Q: The target is an HMA domain-containing protein from Cuscuta sect. Cleistogrammica, possibly just one domain of it: MSNHEVCGMEMRINLDCPACCKKMDRILLRMKEIEKRKIDGKNNMVVVCGRFDYAEVAIKIRKKMRRRVEILDVQMFTAQPE

The starting binder is a nanobody: EVQLVESGGGLVQPGGSLRLSCAASGVTDSDNVMGWFRQAPGKGREFVATHSRFNGRGRTNYADSVKGRFTISRDNAGNSVYLQMNSLRAEDTAVYYCLFVGVDETGYVRLVRYWGQGTQVTVSS

Where do they meet?

A: Mostly along the target's strands. The binder's CDR3 lies across target G8 to E10, K38, D40, V47 and Q75, while CDR1 and CDR2 meet target E35, K36 and C49. The framework reaches a target loop carrying F77. Numbering is sequential along each chain, with no antibody scheme. Every structure and binding effect here is computed, not measured.

Q: Each trial is compared with the parent sequence, the best design so far. The first is E105L+V109I, in CDR3. E105 forms a salt bridge with target K38, and V109 rests on target K38, D40 and V47, with a backbone hydrogen bond to D40. What happens?

A: The pair is predicted to weaken binding greatly. No reliable pose emerges, so the new contacts are unknown. Leucine cannot form the salt bridge, but either substitution could be responsible.

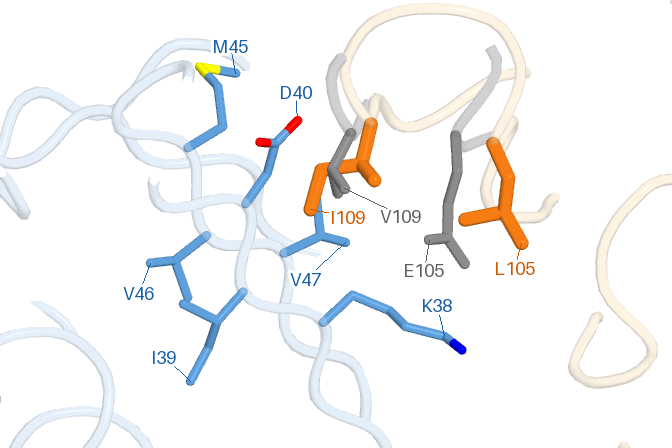
E105L+V109I near target K38, D40 and V47, with old side chains gray, new ones orange and target residues blue. In every panel, a dashed line is a polar contact in that particular model; some don't hold up in repeat predictions, and the text doesn't count them.

Q: What about S52W+Y108R? S52, in CDR2, hydrogen-bonds to target E5 and touches V6. Y108, in CDR3, lies against target N43 and M45.

A: The score is about level, so the parent sequence stays. W52 trades the hydrogen bond for packing on target G50 and F77, R108 keeps the tyrosine's partners, and binder F54 leaves target E35. Gains and losses may cancel.

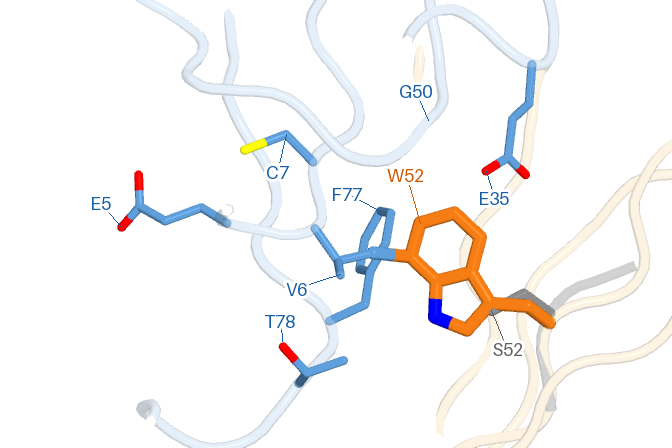
S52W with target E5, V6, G50 and F77.

Q: And V33P+S52W? V33, in CDR1, only grazes target V6, beside S52's contacts with E5 and V6.

A: This scores far below the parent sequence. Both new residues reach target F77, but binder F37 loses it, and binder D31 loses its salt bridge to target K36. Since W52 was tolerated in the previous pairing, proline distorting CDR1 is a plausible cause.

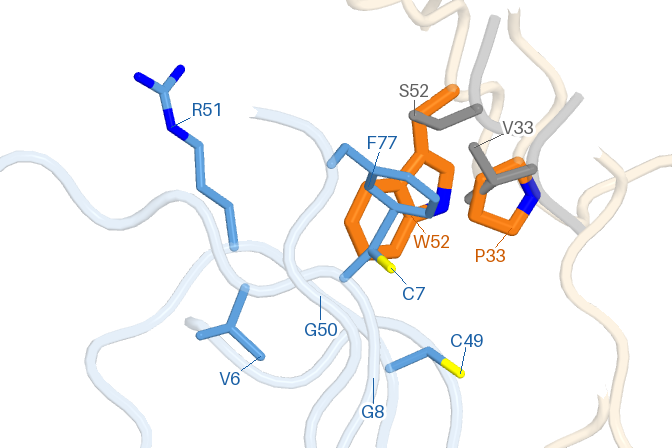
V33P+S52W with target V6, C49, G50 and F77.

Q: Next is R59Q+L99E. R59, in CDR2, pairs with target E35 but sits close to the like-charged R51. L99, in CDR3, leans on target F77.

A: The predicted effect is strongly negative. The pose shifts, Q59 hydrogen-bonds to target R51, and E99 hardly reaches F77, which binder F37 also loses. Giving up a salt bridge and placing a carboxylate by an aromatic ring could both be costly.

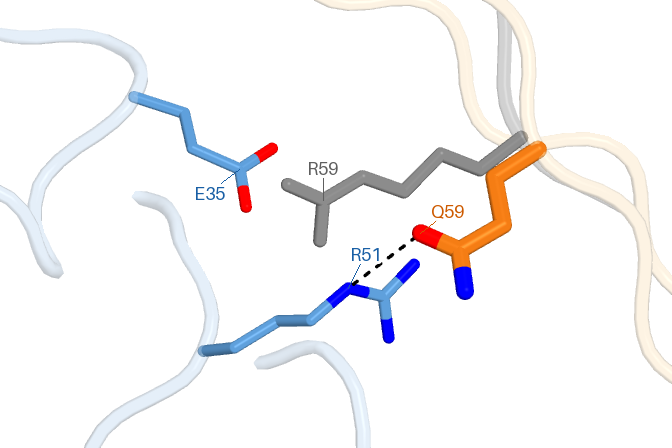
R59Q with target E35 and R51.

Q: How does E105Q+L111H fare? E105 has its salt bridge to target K38. L111, in CDR3, covers target G8 and M9, with a backbone hydrogen bond to E10.

A: It is far inferior by the score, and the pose is too uncertain to read. Glutamine removes a charge and histidine makes a hydrophobic contact more polar; their effects cannot be separated.

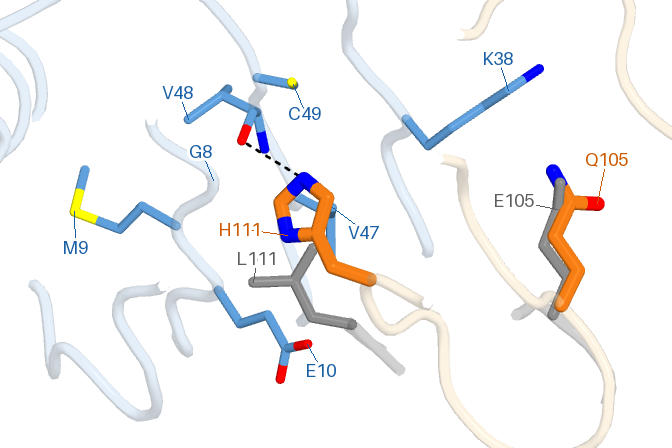
E105Q+L111H near target G8, M9, E10 and K38.

Q: And Y108F+R110G? Y108 touches target N43 and M45, while its neighbour R110 only brushes target E10 and V47.

A: Predicted binding weakens sharply. F108 keeps only N43, binder V109 loses its hydrogen bond to target D40, and binder V103 leaves target K38. Glycine may loosen CDR3, which would let a residue with little direct contact matter.

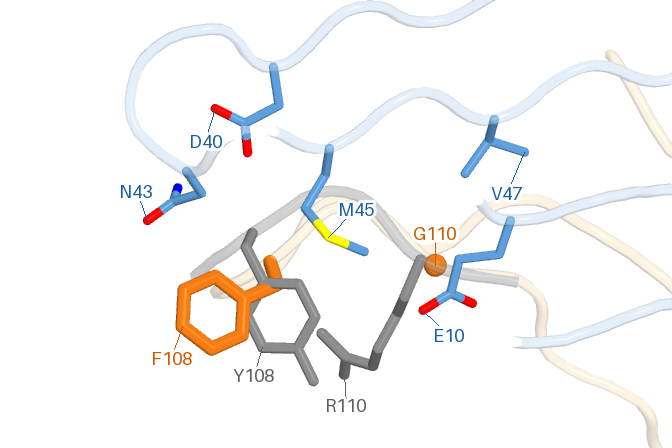
Y108F+R110G with target E10, D40, N43 and M45.

Q: What of S52A+G107D? S52 contacts target E5 and V6, and G107, in CDR3, is at the fringe of target D40 and N43.

A: The predicted effect is neutral, and neither is kept. A52 still touches V6 and D107 remains peripheral. The serine's hydrogen bond to E5 appears dispensable.

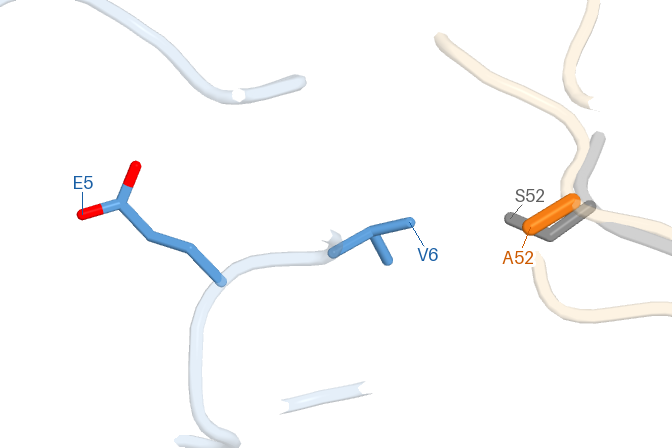
S52A with target E5 and V6.

Q: What does Y108L do alone, replacing the ring that lies on target N43 and M45?

A: It scores below the parent sequence. L108 retains N43 but not M45. The substitution itself is costly in this background, though the missing contact need not be the reason.

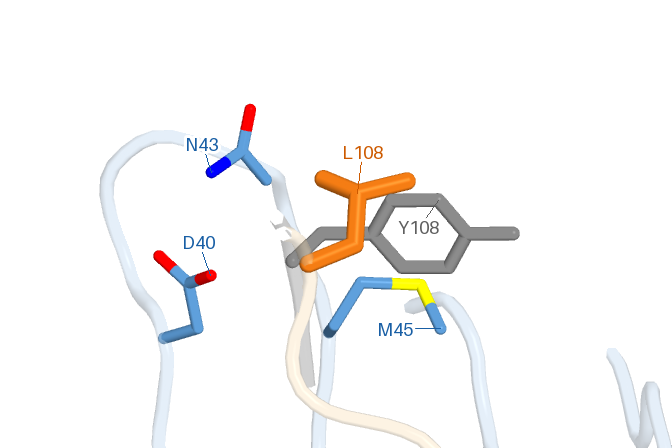
Y108L with target D40, N43 and M45.

Q: And N55L+Y108W? N55, in CDR2, hydrogen-bonds to the backbone of target E35, and Y108 again starts on N43 and M45.

A: The predicted effect is negative. W108 keeps both partners, whereas L55 scarcely meets E35. The lost hydrogen bond may contribute, but so may the larger ring.

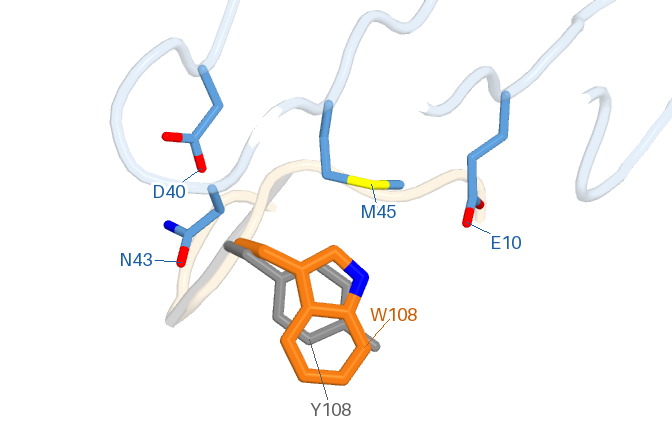
Y108W with target N43 and M45.

Q: Next, V33A+E105L. V33 is barely in reach of target V6, and E105 is paired with target K38.

A: It is inferior by the score. A33 touches target F77, and L105 lies against K38 with no salt bridge, while binder V103 loses K38. Every trial removing the charge at 105 has fallen behind, suggesting that it matters, though each included another substitution.

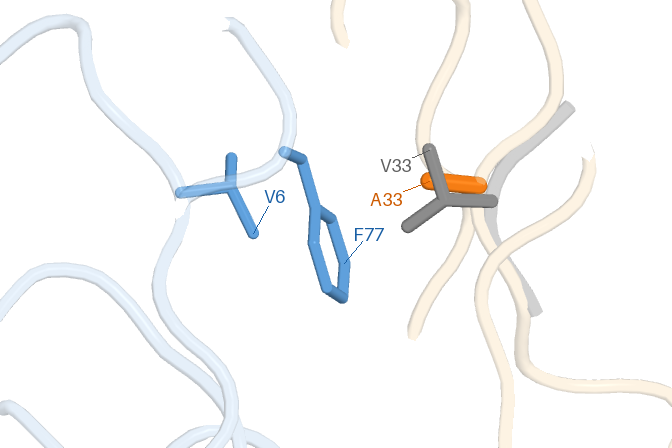
V33A with target V6 and F77.

Q: What about G107E+L111Q? G107 skims target D40 and N43, and L111 sits over target G8 to E10.

A: This is predicted to weaken binding severely, with no dependable pose. An acid at 107 was tolerated earlier, so suspicion falls on the polar residue at 111, without proof.

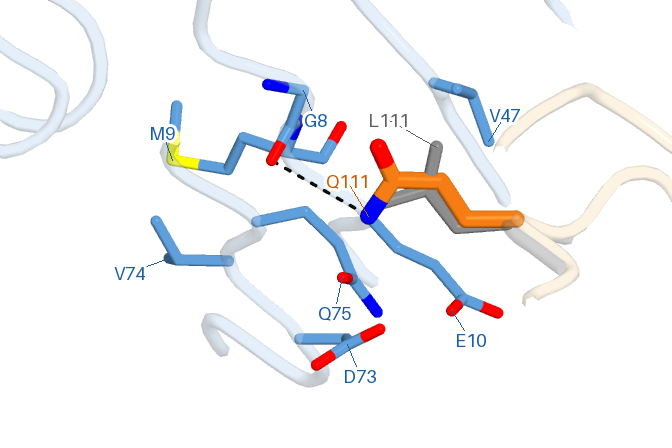
L111Q near target G8, M9, E10 and V47.

Q: And Y108W+L111I, starting from Y108 on target N43 and M45 and L111 on target G8 to E10?

A: It scores below the parent sequence. W108 holds its partners and I111 extends to target V47, Q75 and F77. However, binder F37 and L99 lose F77, and binder F47 loses target A79. The local gain may come at the expense of neighbouring packing.

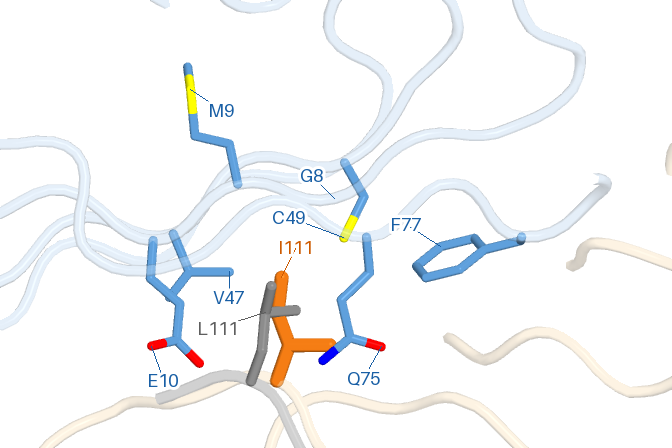
L111I with target G8, E10, V47, Q75 and F77.

Q: How about D31Y+R110K? D31, in CDR1, forms a salt bridge with target K36, and R110 has only glancing contact with target E10 and V47.

A: Binding is predicted to weaken. Y31 hydrogen-bonds to target E35 and lies on K36 and C49, while K110 stays marginal. The salt bridge disappears, and binder F54 and V103 both lose K36, so the tyrosine may be displacing useful contacts.

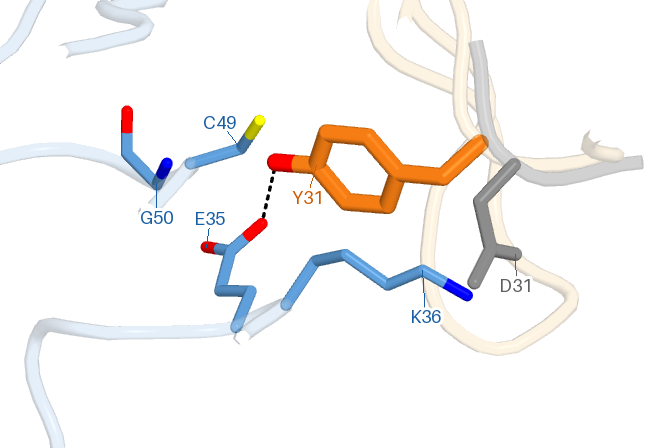
D31Y with target E35, K36 and C49.

Q: Next is V33I+V103I. V33 grazes target V6, and V103, in CDR3, rests on target K36, K38 and V47.

A: The predicted effect is positive, and this becomes the parent sequence. I33 packs against target V6 and F77, and I103 exchanges K36 for C49 while keeping K38 and V47. Slightly larger hydrophobic side chains probably fill space better, despite binder D29 losing its salt bridge to K36. Neither can be credited alone.

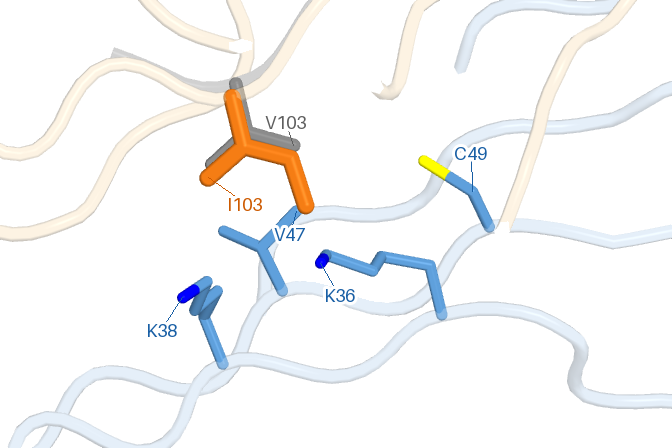
V103I with target K36, K38, V47 and C49.

Q: What does S52F do? In this parent sequence, S52 makes only faint contact with target V6 and E35.

A: It scores above the parent sequence and is carried forward. F52 settles against target C7, G50 and F77. The gain belongs to this substitution, probably because the ring covers a nonpolar patch that serine left open. The bulkier tryptophan reached this area earlier without a net gain, though never alone.

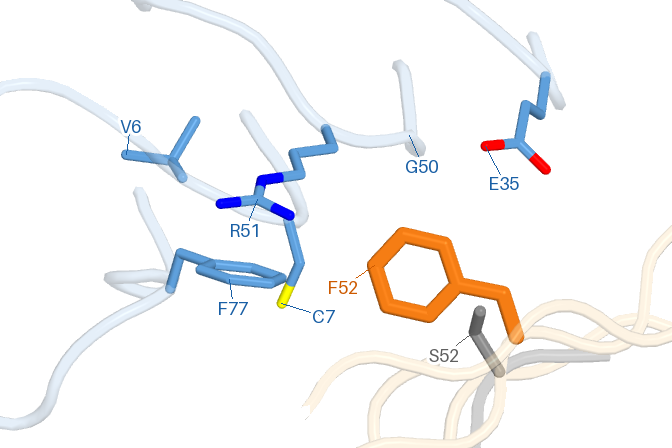
S52F with target C7, G50 and F77.

Q: And Y108I+R113K? Y108 touches target N43 and M45. R113, in CDR3, now has a salt bridge to target D73 and hydrogen bonds to Q75 and the V74 backbone.

A: The pair is superior by the score and joins the parent sequence. K113 keeps the D73 and V74 interactions and still lies on Q75, without that hydrogen bond. I108 touches only N43, binder L111 gains target M9, and binder V109 loses target K38. These contacts do not explain the gain, especially as L108 also lost M45 and fell behind.

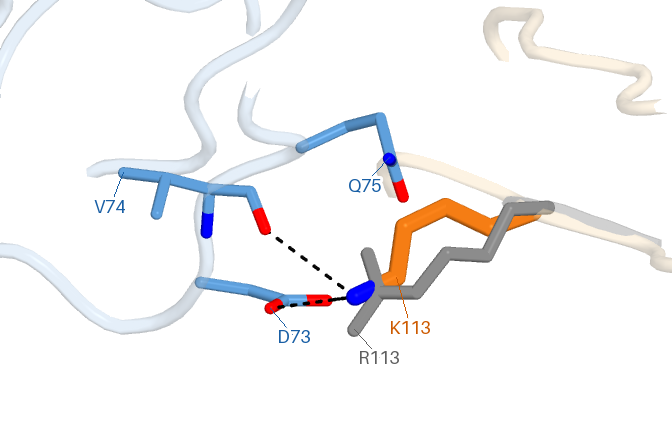
R113K with target D73, V74 and Q75.

Q: What about D31Y+F52W? D31 pairs with target K36, and F52 sits on target C7, G50 and F77.

A: The predicted effect is negative. The pose shifts, taking W52 to target V6, E35 and R51, while Y31 again meets E35, K36 and C49. Binder I33 loses target C7 and binder F47 loses F77. Binder D29 gains salt bridges to target K36 and K38, apparently too little to offset the disturbed packing.

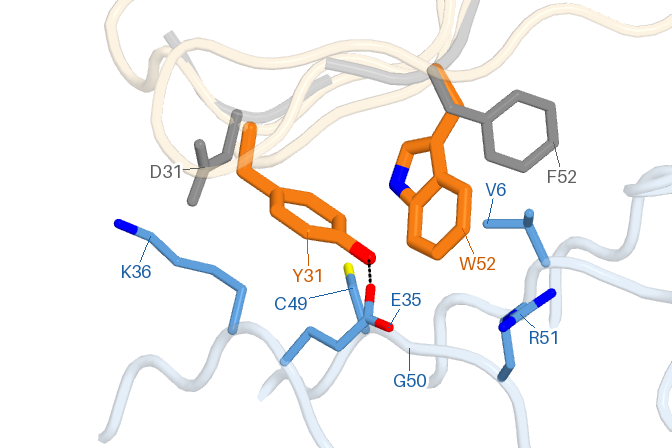
D31Y+F52W with target V6, E35, K36 and R51, the old binder laid onto the new pose.

Q: And F54L+G107S? F54, in CDR2, covers target E35, K36 and C49, while G107 just skims target D40.

A: This scores far below the parent sequence. L54 no longer reaches C49, binder F52 loses target F77, and binder N61 loses its hydrogen bond to target R51. S107 remains marginal. The ring at 54 may help seat CDR2, although an effect of serine on CDR3 cannot be excluded.

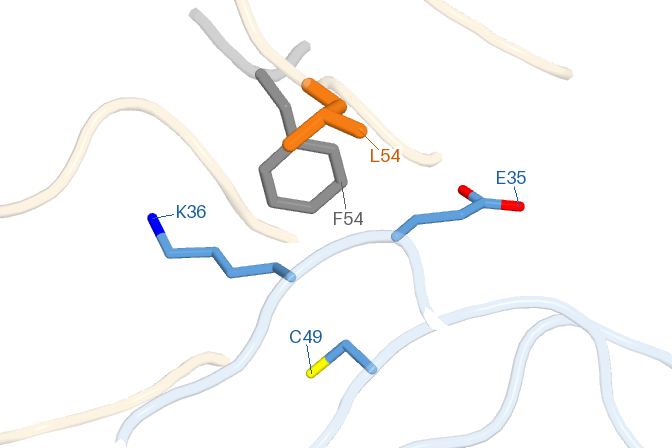
F54L with target E35, K36 and C49.

Q: Which design comes out best overall?

A: The one carrying V33I+S52F+V103I+Y108I+R113K. It is predicted to bind far more strongly than the start, with a confidently modelled interface: EVQLVESGGGLVQPGGSLRLSCAASGVTDSDNIMGWFRQAPGKGREFVATHFRFNGRGRTNYADSVKGRFTISRDNAGNSVYLQMNSLRAEDTAVYYCLFVGIDETGIVRLVKYWGQGTQVTVSS

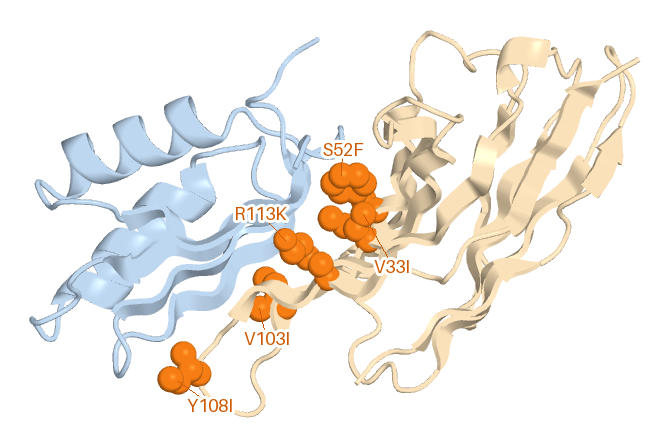
The final complex, with the target pale blue, the binder pale orange and side chains that differ from the start as orange spheres.

Q: What does this target want from a binder?

A: The predictions favor hydrophobic coverage of its strands and F77 loop, bordered by complementary charges. Phenylalanine at binder position 52 has the most direct support, joining framework F37 and F47 around target F77. Binder F54 and I103 cover target C49, I33 and V101 meet target C7, and V109 and L111 rest on target V47 while hydrogen-bonding through the backbone to D40 and E10.

At the edges, they favor acids at binder 31 and 105, facing target K36 and K38, and bases at 59 and 113, facing target E35 and D73. Position 108 has no simple rule.

They disfavor removing those charges, placing polar residues at 99 or 111, shrinking F54, and introducing proline at 33 or glycine at 110, although these warnings rest on paired substitutions. Extra contacts from one side chain appear to be of little use when its neighbours lose theirs.